Biochemist: The target is a cation transporter from Pseudomonadota, possibly just one domain of it, and the binder is an antibody Fv.

Target: MYLNITGMTCDSCATHVKEALEKVPGVLSALVSYPNGSAQLATDPGTSPEALTAAVAGLGYKAPPA

Starting design: VH: QVQLVQSGAEVKKPGASVKVSCKASGYNFTDALMNWVRQAPRQGLEWMGMIVPKKDIARYAQKFKDRVTMTRDTSTSTVYMELSSLRSEDTAVYYCARVVLSEDGLISDYWGQGTLVTVSS VL: DIVMTQTPLSLSVTPGQPASISCRSSESLDIPGFLPNLYWYLHKPGQPPQLLIYLVSNRASGVPDRFSGSGSGTDFTLKISRVEAEDVGVYYCMQSLHVPSTFGGGTKVEIK

The predicted pose of the binder on its target:
Amino acid sequence: MYLNITGMTCDSCATHVKEALEKVPGVLSALVSYPNGSAQLATDPGTSPEALTAAVAGLGYKAPPA
Amino acid sequence: QVQLVQSGAEVKKPGASVKVSCKASGYNFTDALMNWVRQAPRQGLEWMGMIVPKKDIARYAQKFKDRVTMTRDTSTSTVYMELSSLRSEDTAVYYCARVVLSEDGLISDYWGQGTLVTVSS
Amino acid sequence: DIVMTQTPLSLSVTPGQPASISCRSSESLDIPGFLPNLYWYLHKPGQPPQLLIYLVSNRASGVPDRFSGSGSGTDFTLKISRVEAEDVGVYYCMQSLHVPSTFGGGTKVEIK
Repeated sequence: MYLNITGMTCDSCATHVKEALEKVPGVLSALVSYPNGSAQLATDPGTSPEALTAAVAGLGYKAPPA
Repeated sequence: QVQLVQSGAEVKKPGASVKVSCKASGYNFTDALMNWVRQAPRQGLEWMGMIVPKKDIARYAQKFKDRVTMTRDTSTSTVYMELSSLRSEDTAVYYCARVVLSEDGLISDYWGQGTLVTVSS
Repeated sequence: DIVMTQTPLSLSVTPGQPASISCRSSESLDIPGFLPNLYWYLHKPGQPPQLLIYLVSNRASGVPDRFSGSGSGTDFTLKISRVEAEDVGVYYCMQSLHVPSTFGGGTKVEIK
């Protein structure tokens, strides 16, 4: 799964997003790019898109962008 | 910089097992994941499975789940793929491949050079 | 597992002519708010596979602009506007919506 993220301002923001996404059930790994505002996710089938969006929103960022 | 160096070619008999290694260098080994992909003669690319080195967990394609094991050794930055109960149709080139993100987006995974496994009686 | 079906199985193309390759998935790759995880690779004999297109339509670094990708849902297309000698090889689509990541059966492109 792949999504765009807005609101990140630095590499440490990307690290926090990666950690939050990797806690979502079914996420095996997340690769987050601050410059590109994006995340690529290795996920099991049935991983909740809403849980992924909520994890990003919980940090104060948006995915997808408004 | 990033290199994936695989073990050498192997010749096996039906019913044997093979273990292919893939040594990674030039990046933080536990910050990425590793796919294993094979290609039999005159056939397409076939995804076999994936390992997440940081968590030591693997996921396998349904076709291989009963015969394949993927492991890693973080002290040597090496991933292993072991395929058991070999058949002639397992003759293929086996690749390890990594996914990396860059400022230009998703970049081609670095691929190992390939390991030819030949299964013949 | 998501099945990826490519057509045609092979193409024989006169140099400088266009080529088009179709890829169909057994499930929709669309998730609202997410980008479709659809990739195109070129595999030349004796070399590892090379990423051409990621996320349906984005060219990987160093890929000429004669390559373009399009599509959505279950239907995706790779186009080569003018086939050149170095474009010979087998082209694969791949989905990475979830594991296992699966490849299409391949399309062999040859020069007439």

How does this design sit?

Structural biologist: Its heavy chain (HC) covers the target's strands around L28 to V32 and Q40 to A42, with a salt bridge from HC R59 to target D44. Its light chain (LC) holds target M1 to L3 and reaches T43 and P45. Numbering is sequential along each chain. All structures and effects here are computed predictions, plausible but untested by experiment.

Biochemist: What does HC E103P do in CDR-H3?

Structural biologist: Predicted affinity stays about the same. The glutamate only grazes target N36, so there may be little to lose. The proline's contacts are uncertain, and the starting design remains the current lead.

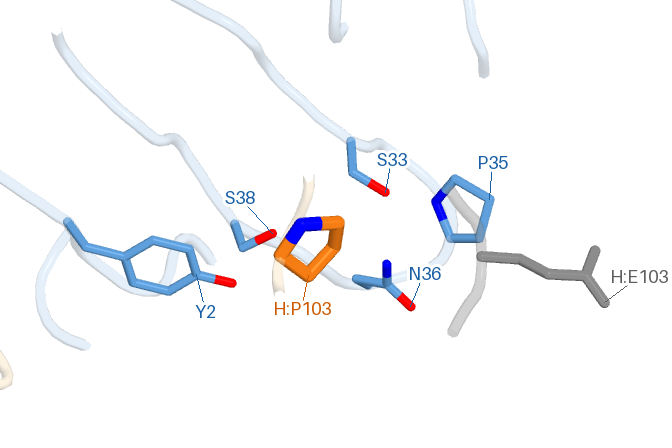
HC E103P overlaid on the earlier pose, with the old side chain gray, the new one orange, and target Y2, S33, P35, N36 and S38 blue. Here and below, any dashes link polar atoms that lie close in one sampled model; the text counts only contacts that most of the models share.

Biochemist: And LC G33M, in CDR-L1?

Structural biologist: It is predicted to leave binding essentially unchanged. The glycine brushes target L3 and P64. Methionine offers more hydrophobic surface, but cannot be placed reliably.

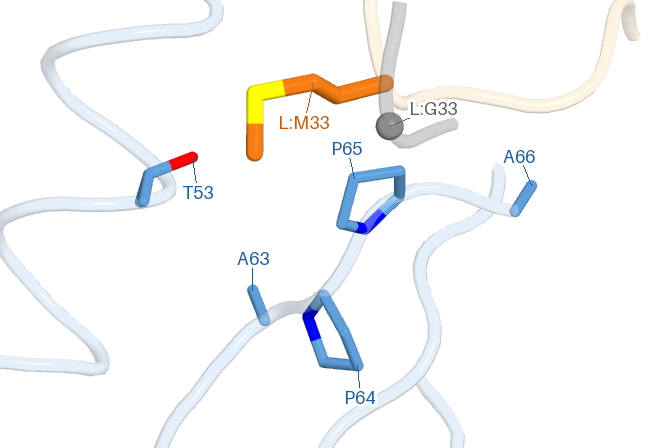
LC G33M with target T53 and A63 to A66.

Biochemist: What about LC N37P in the same loop?

Structural biologist: That mutation is predicted to impair binding. The asparagine rests against target M1. Proline removes its amide and constrains the backbone, and either could matter, though the new arrangement is unclear.

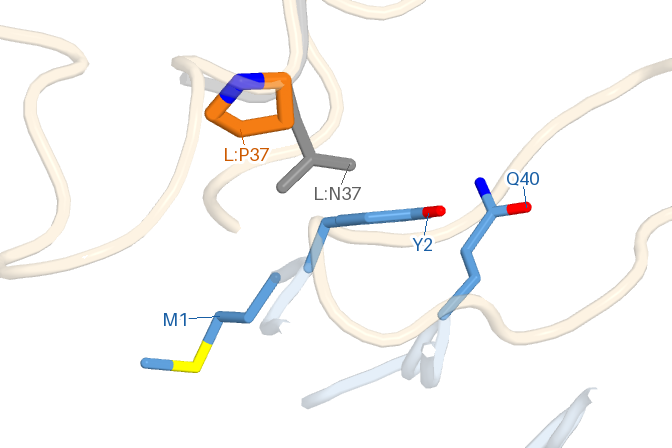
LC N37P on the earlier pose, with target M1, Y2 and Q40.

Biochemist: How does LC G33K fare?

Structural biologist: Predicted affinity hardly moves. Lysine's placement is uncertain, but with methionine also tolerated, this spot beside target L3 and P64 probably has room to spare.

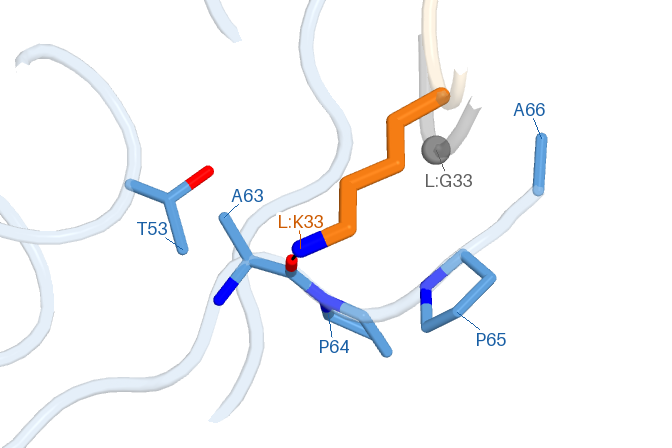
LC G33K with target T53 and A63 to A66.

Biochemist: What happens with LC S96N, in CDR-L3?

Structural biologist: No real change in binding is predicted. The serine's backbone hydrogen-bonds to that of target M1, whereas asparagine scarcely meets it, and LC L97 loses its backbone bond to that residue too. The contacts don't explain why these losses cost so little.

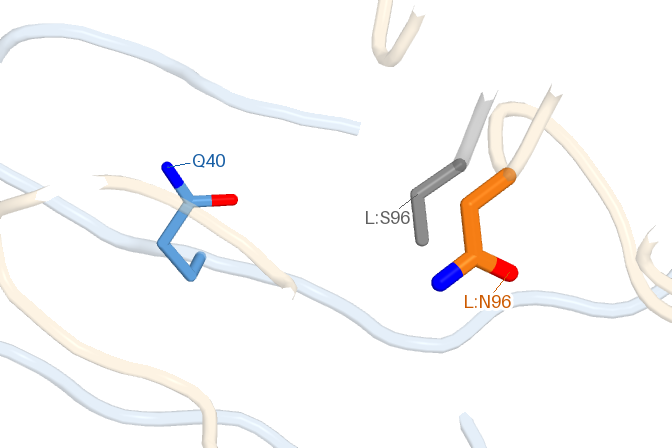
LC S96N with target Q40.

Biochemist: And LC N37K?

Structural biologist: Predicted affinity decreases. There is no dependable structure for this design, but a long, charged side chain may fit against target M1 less well than the compact, neutral asparagine.

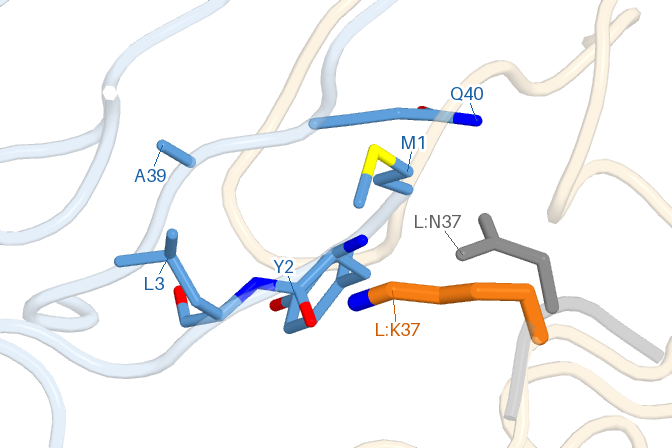
LC N37K on the earlier pose, with target M1 to L3, A39 and Q40.

Biochemist: What does HC L101Q do in CDR-H3?

Structural biologist: It is predicted to diminish binding. Leucine lies against target L31 and V32. Glutamine's contacts are unresolved, but a polar amide is probably a poor partner for that hydrophobic patch.

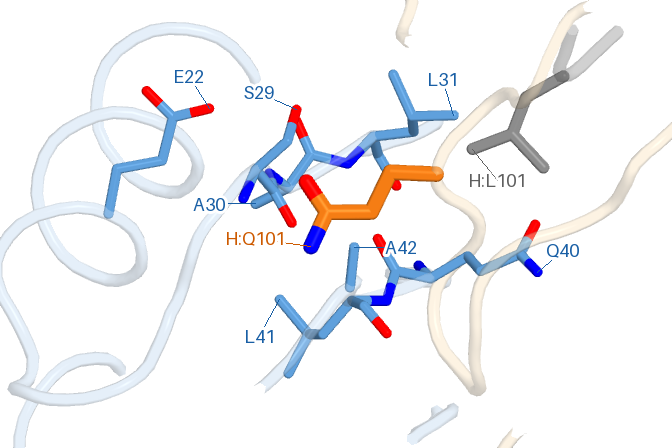
HC L101Q on the earlier pose, with target E22, S29 to L31 and Q40 to A42.

Biochemist: How about LC N37I?

Structural biologist: This is predicted to impair binding. Isoleucine puts a branched hydrocarbon where an amide meets target M1. Shape or lost polarity could be responsible, but the geometry is too uncertain to say.

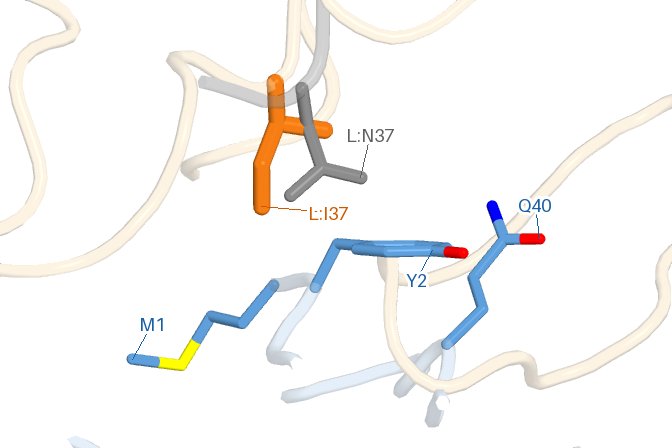
LC N37I on the earlier pose, with target M1, Y2 and Q40.

Biochemist: And LC N37L?

Structural biologist: Again, predicted affinity decreases. Leucine cannot be placed with confidence, but it roughly shares asparagine's shape. Together with proline, lysine and isoleucine, it suggests that the site beside target M1 prefers a small, neutral, polar group.

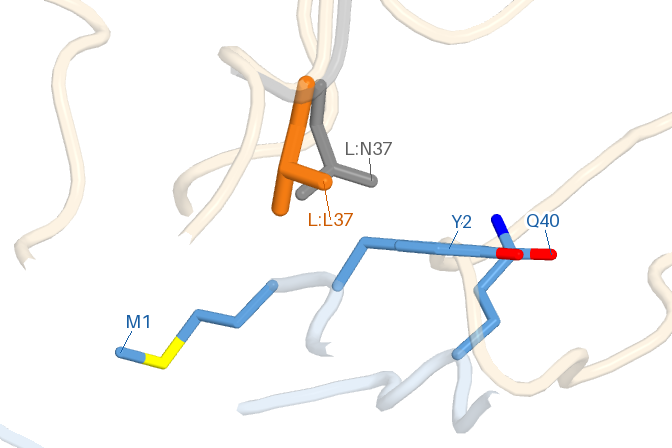
LC N37L on the earlier pose, with target M1, Y2 and Q40.

Biochemist: What comes of HC L101W?

Structural biologist: Predicted affinity is about level with the current lead. Where leucine touches target L31 and V32, tryptophan spreads over S29 to L31 and Q40 to A42, hydrogen-bonding to S29. The binder shifts, and HC K55 trades its bond to the target's L28 backbone for bonds to those of E22 and V27. LC I31 leaves target P49, and LC F34 leaves target L3. Gains and losses may cancel. Given the glutamine result, hydrophobicity seems more important here than exact size.

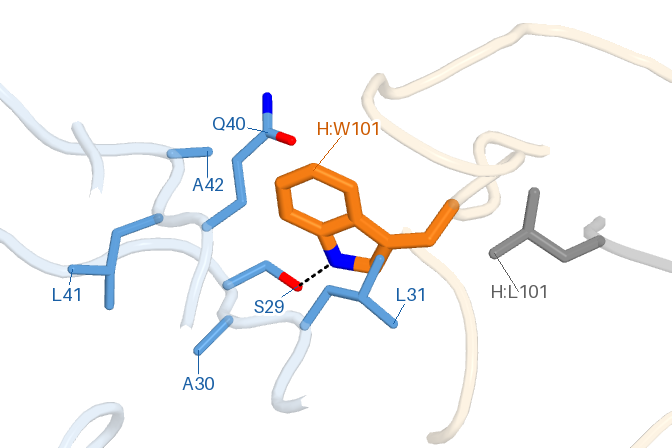
HC L101W with the old binder laid onto the new pose, and target S29 to L31 and Q40 to A42.

Biochemist: And HC I57V, in CDR-H2?

Structural biologist: Binding is predicted to stay much as it is. Isoleucine only skims target L28, so trimming a carbon probably costs little, although valine's position is uncertain.

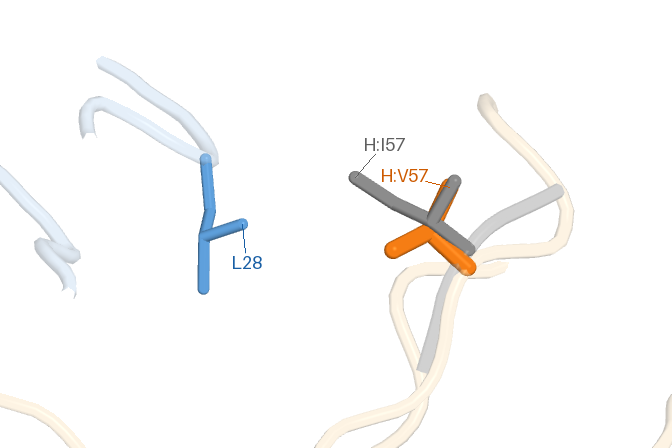
HC I57V with target L28.

Biochemist: What about LC S96A?

Structural biologist: It has little effect on predicted affinity. Alanine's contacts are unknown, but serine bonds to target M1 through its backbone. With asparagine tolerated too, the hydroxyl looks dispensable.

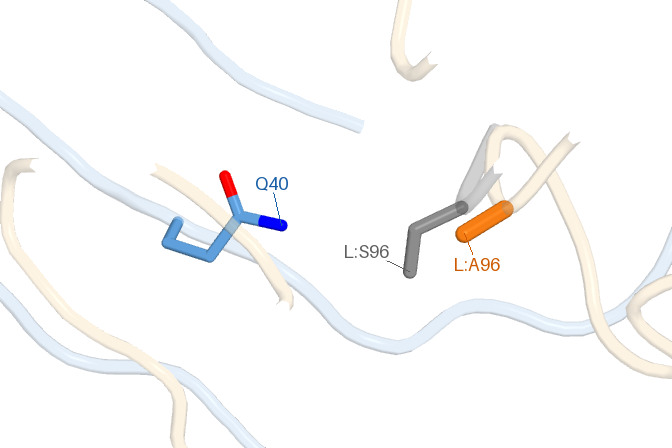
LC S96A with target Q40.

Biochemist: How does LC L35Q, in CDR-L1, compare?

Structural biologist: Predicted affinity holds roughly steady. Leucine leans on target Y2, and their backbones share a hydrogen bond. Glutamine could keep such a bond, but no reliable structure confirms it.

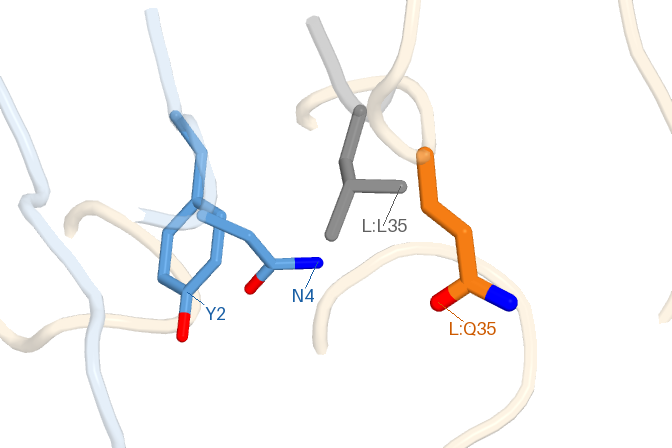
LC L35Q on the earlier pose, with target Y2 and N4.

Biochemist: And HC S102H, in CDR-H3?

Structural biologist: The mutation is predicted to diminish binding. Serine's faint contact with target N36 doesn't explain that. The larger histidine might crowd the loop, though its placement is unresolved. The starting design is still the current lead.

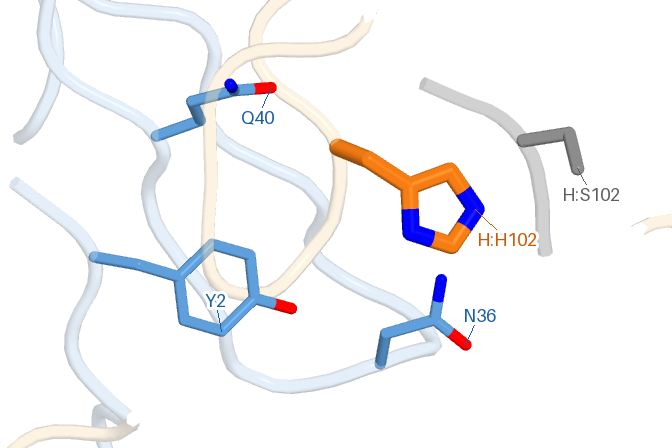
HC S102H on the earlier pose, with target Y2, N36 and Q40.

Biochemist: What does LC F34R do in CDR-L1?

Structural biologist: It is predicted to improve binding, and this design becomes the current lead. Phenylalanine nestles among target M1, Y2, L3, P49 and L52. Arginine keeps the Y2 contact and hydrogen-bonds to target Q40. Nearby, LC P32 gains contact with target A66, LC I31 leaves target P49, and LC L35 loses both its packing and its backbone bond with target Y2. Arginine's long stem and polar tip may suit this mixed surface, though the rearranged loop contacts could also contribute.

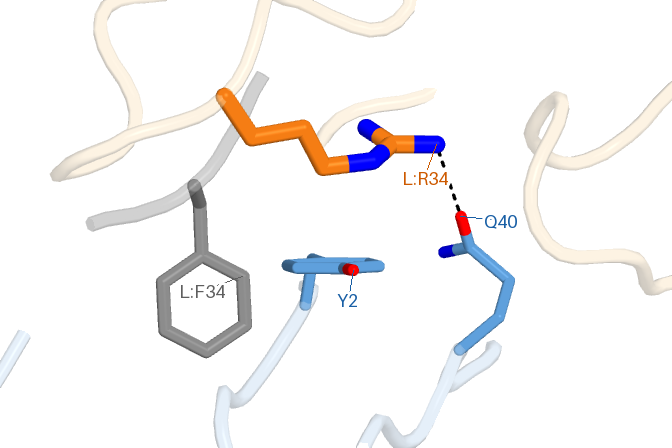
LC F34R with the old binder laid onto the new pose, and target Y2 and Q40.

Biochemist: With LC F34R carried forward, what about HC G105A in CDR-H3?

Structural biologist: Predicted affinity decreases, so the glycine stays. It hardly reaches target Q40, and alanine's contacts are unclear. The loop may need a backbone conformation or a tight fit that glycine allows.

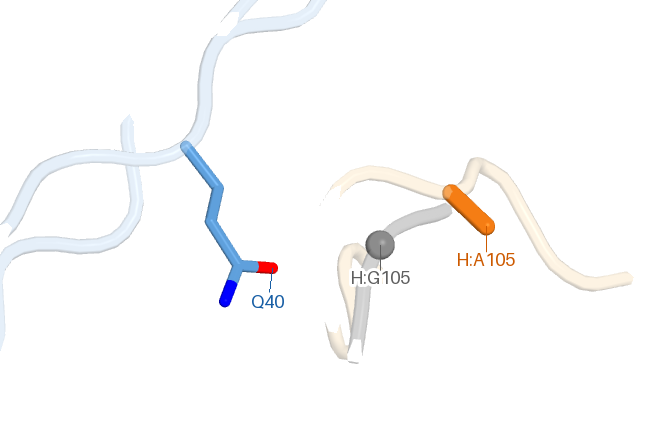
HC G105A with target Q40.

Biochemist: And HC L106K, next to it?

Structural biologist: That is predicted to boost binding greatly, and it joins the current lead. Leucine sits against target Q40 and A42, yet lysine makes no lasting contact with the target. The binder shifts: HC M50 and HC V52 settle against target L28, and the HC D31 backbone hydrogen-bonds to target K18. A close approach of like charges between HC K54 and target K18 disappears. Meanwhile HC K55 loses its bond to the target's L28 backbone, and HC L101 leaves target S29. The benefit is probably indirect, with lysine's preference for water letting the binder sit differently.

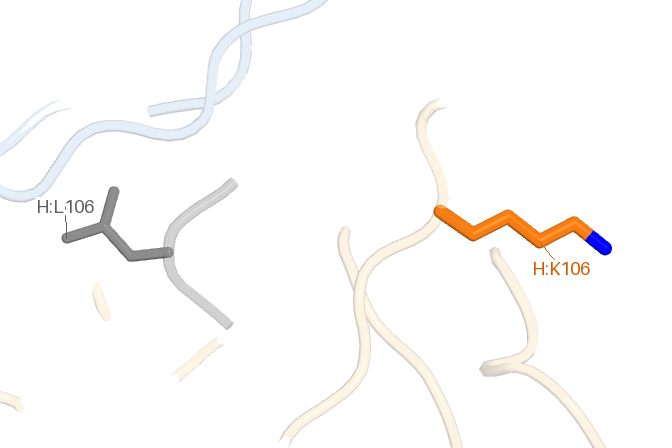
HC L106K with the old binder laid onto the new pose, and no target residue near enough to draw.

Biochemist: Which design is best overall?

Structural biologist: The one carrying LC F34R + HC L106K. Its predicted affinity is far above that of the start, and its interface is modelled with confidence.

Final design: VH: QVQLVQSGAEVKKPGASVKVSCKASGYNFTDALMNWVRQAPRQGLEWMGMIVPKKDIARYAQKFKDRVTMTRDTSTSTVYMELSSLRSEDTAVYYCARVVLSEDGKISDYWGQGTLVTVSS VL: DIVMTQTPLSLSVTPGQPASISCRSSESLDIPGRLPNLYWYLHKPGQPPQLLIYLVSNRASGVPDRFSGSGSGTDFTLKISRVEAEDVGVYYCMQSLHVPSTFGGGTKVEIK

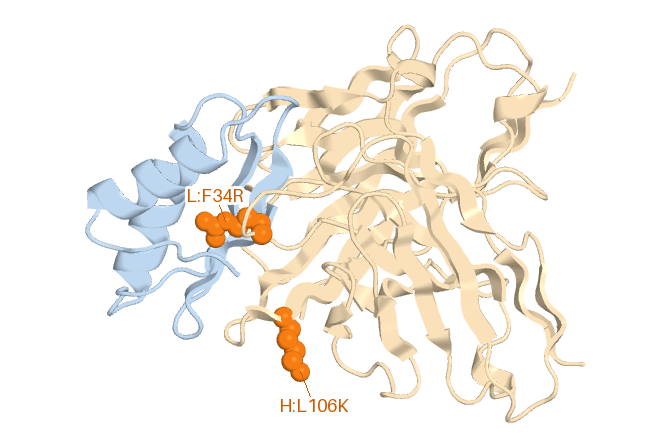
The final complex, with the target pale blue, the binder pale orange, and the LC F34R + HC L106K side chains as orange spheres.

Biochemist: So what does this target want from a binder?

Structural biologist: The predictions favor hydrophobic cover for its strands. HC M50, HC V52 and LC V99 gather around target L28, and HC L101 lies across target L31 to S33 and A39. HC I107 and LC L55 meet target Y2, while LC I31 touches target M1.

Polar contacts complete the interface. Long, basic side chains suit three places: HC R59 pairs with target D44, HC K55 bonds to the target backbone at E22 and V27, and LC R34 now reaches it at A63 and P64 while resting on target L3. LC N37 hydrogen-bonds to the backbone of target M1, which may explain the preference for asparagine, and LC Y39 bonds to target Q40. The backbone of HC S102 to G105 bonds to target S33, N36 and Y2, so that loop's shape probably matters.

The predictions therefore favor keeping HC S102 and HC G105 small, with arginine at LC 34 and lysine over leucine at HC 106. They argue against replacing LC N37 or putting polar glutamine at HC 101, and show no reward for simply adding bulk at LC 33 or HC 101.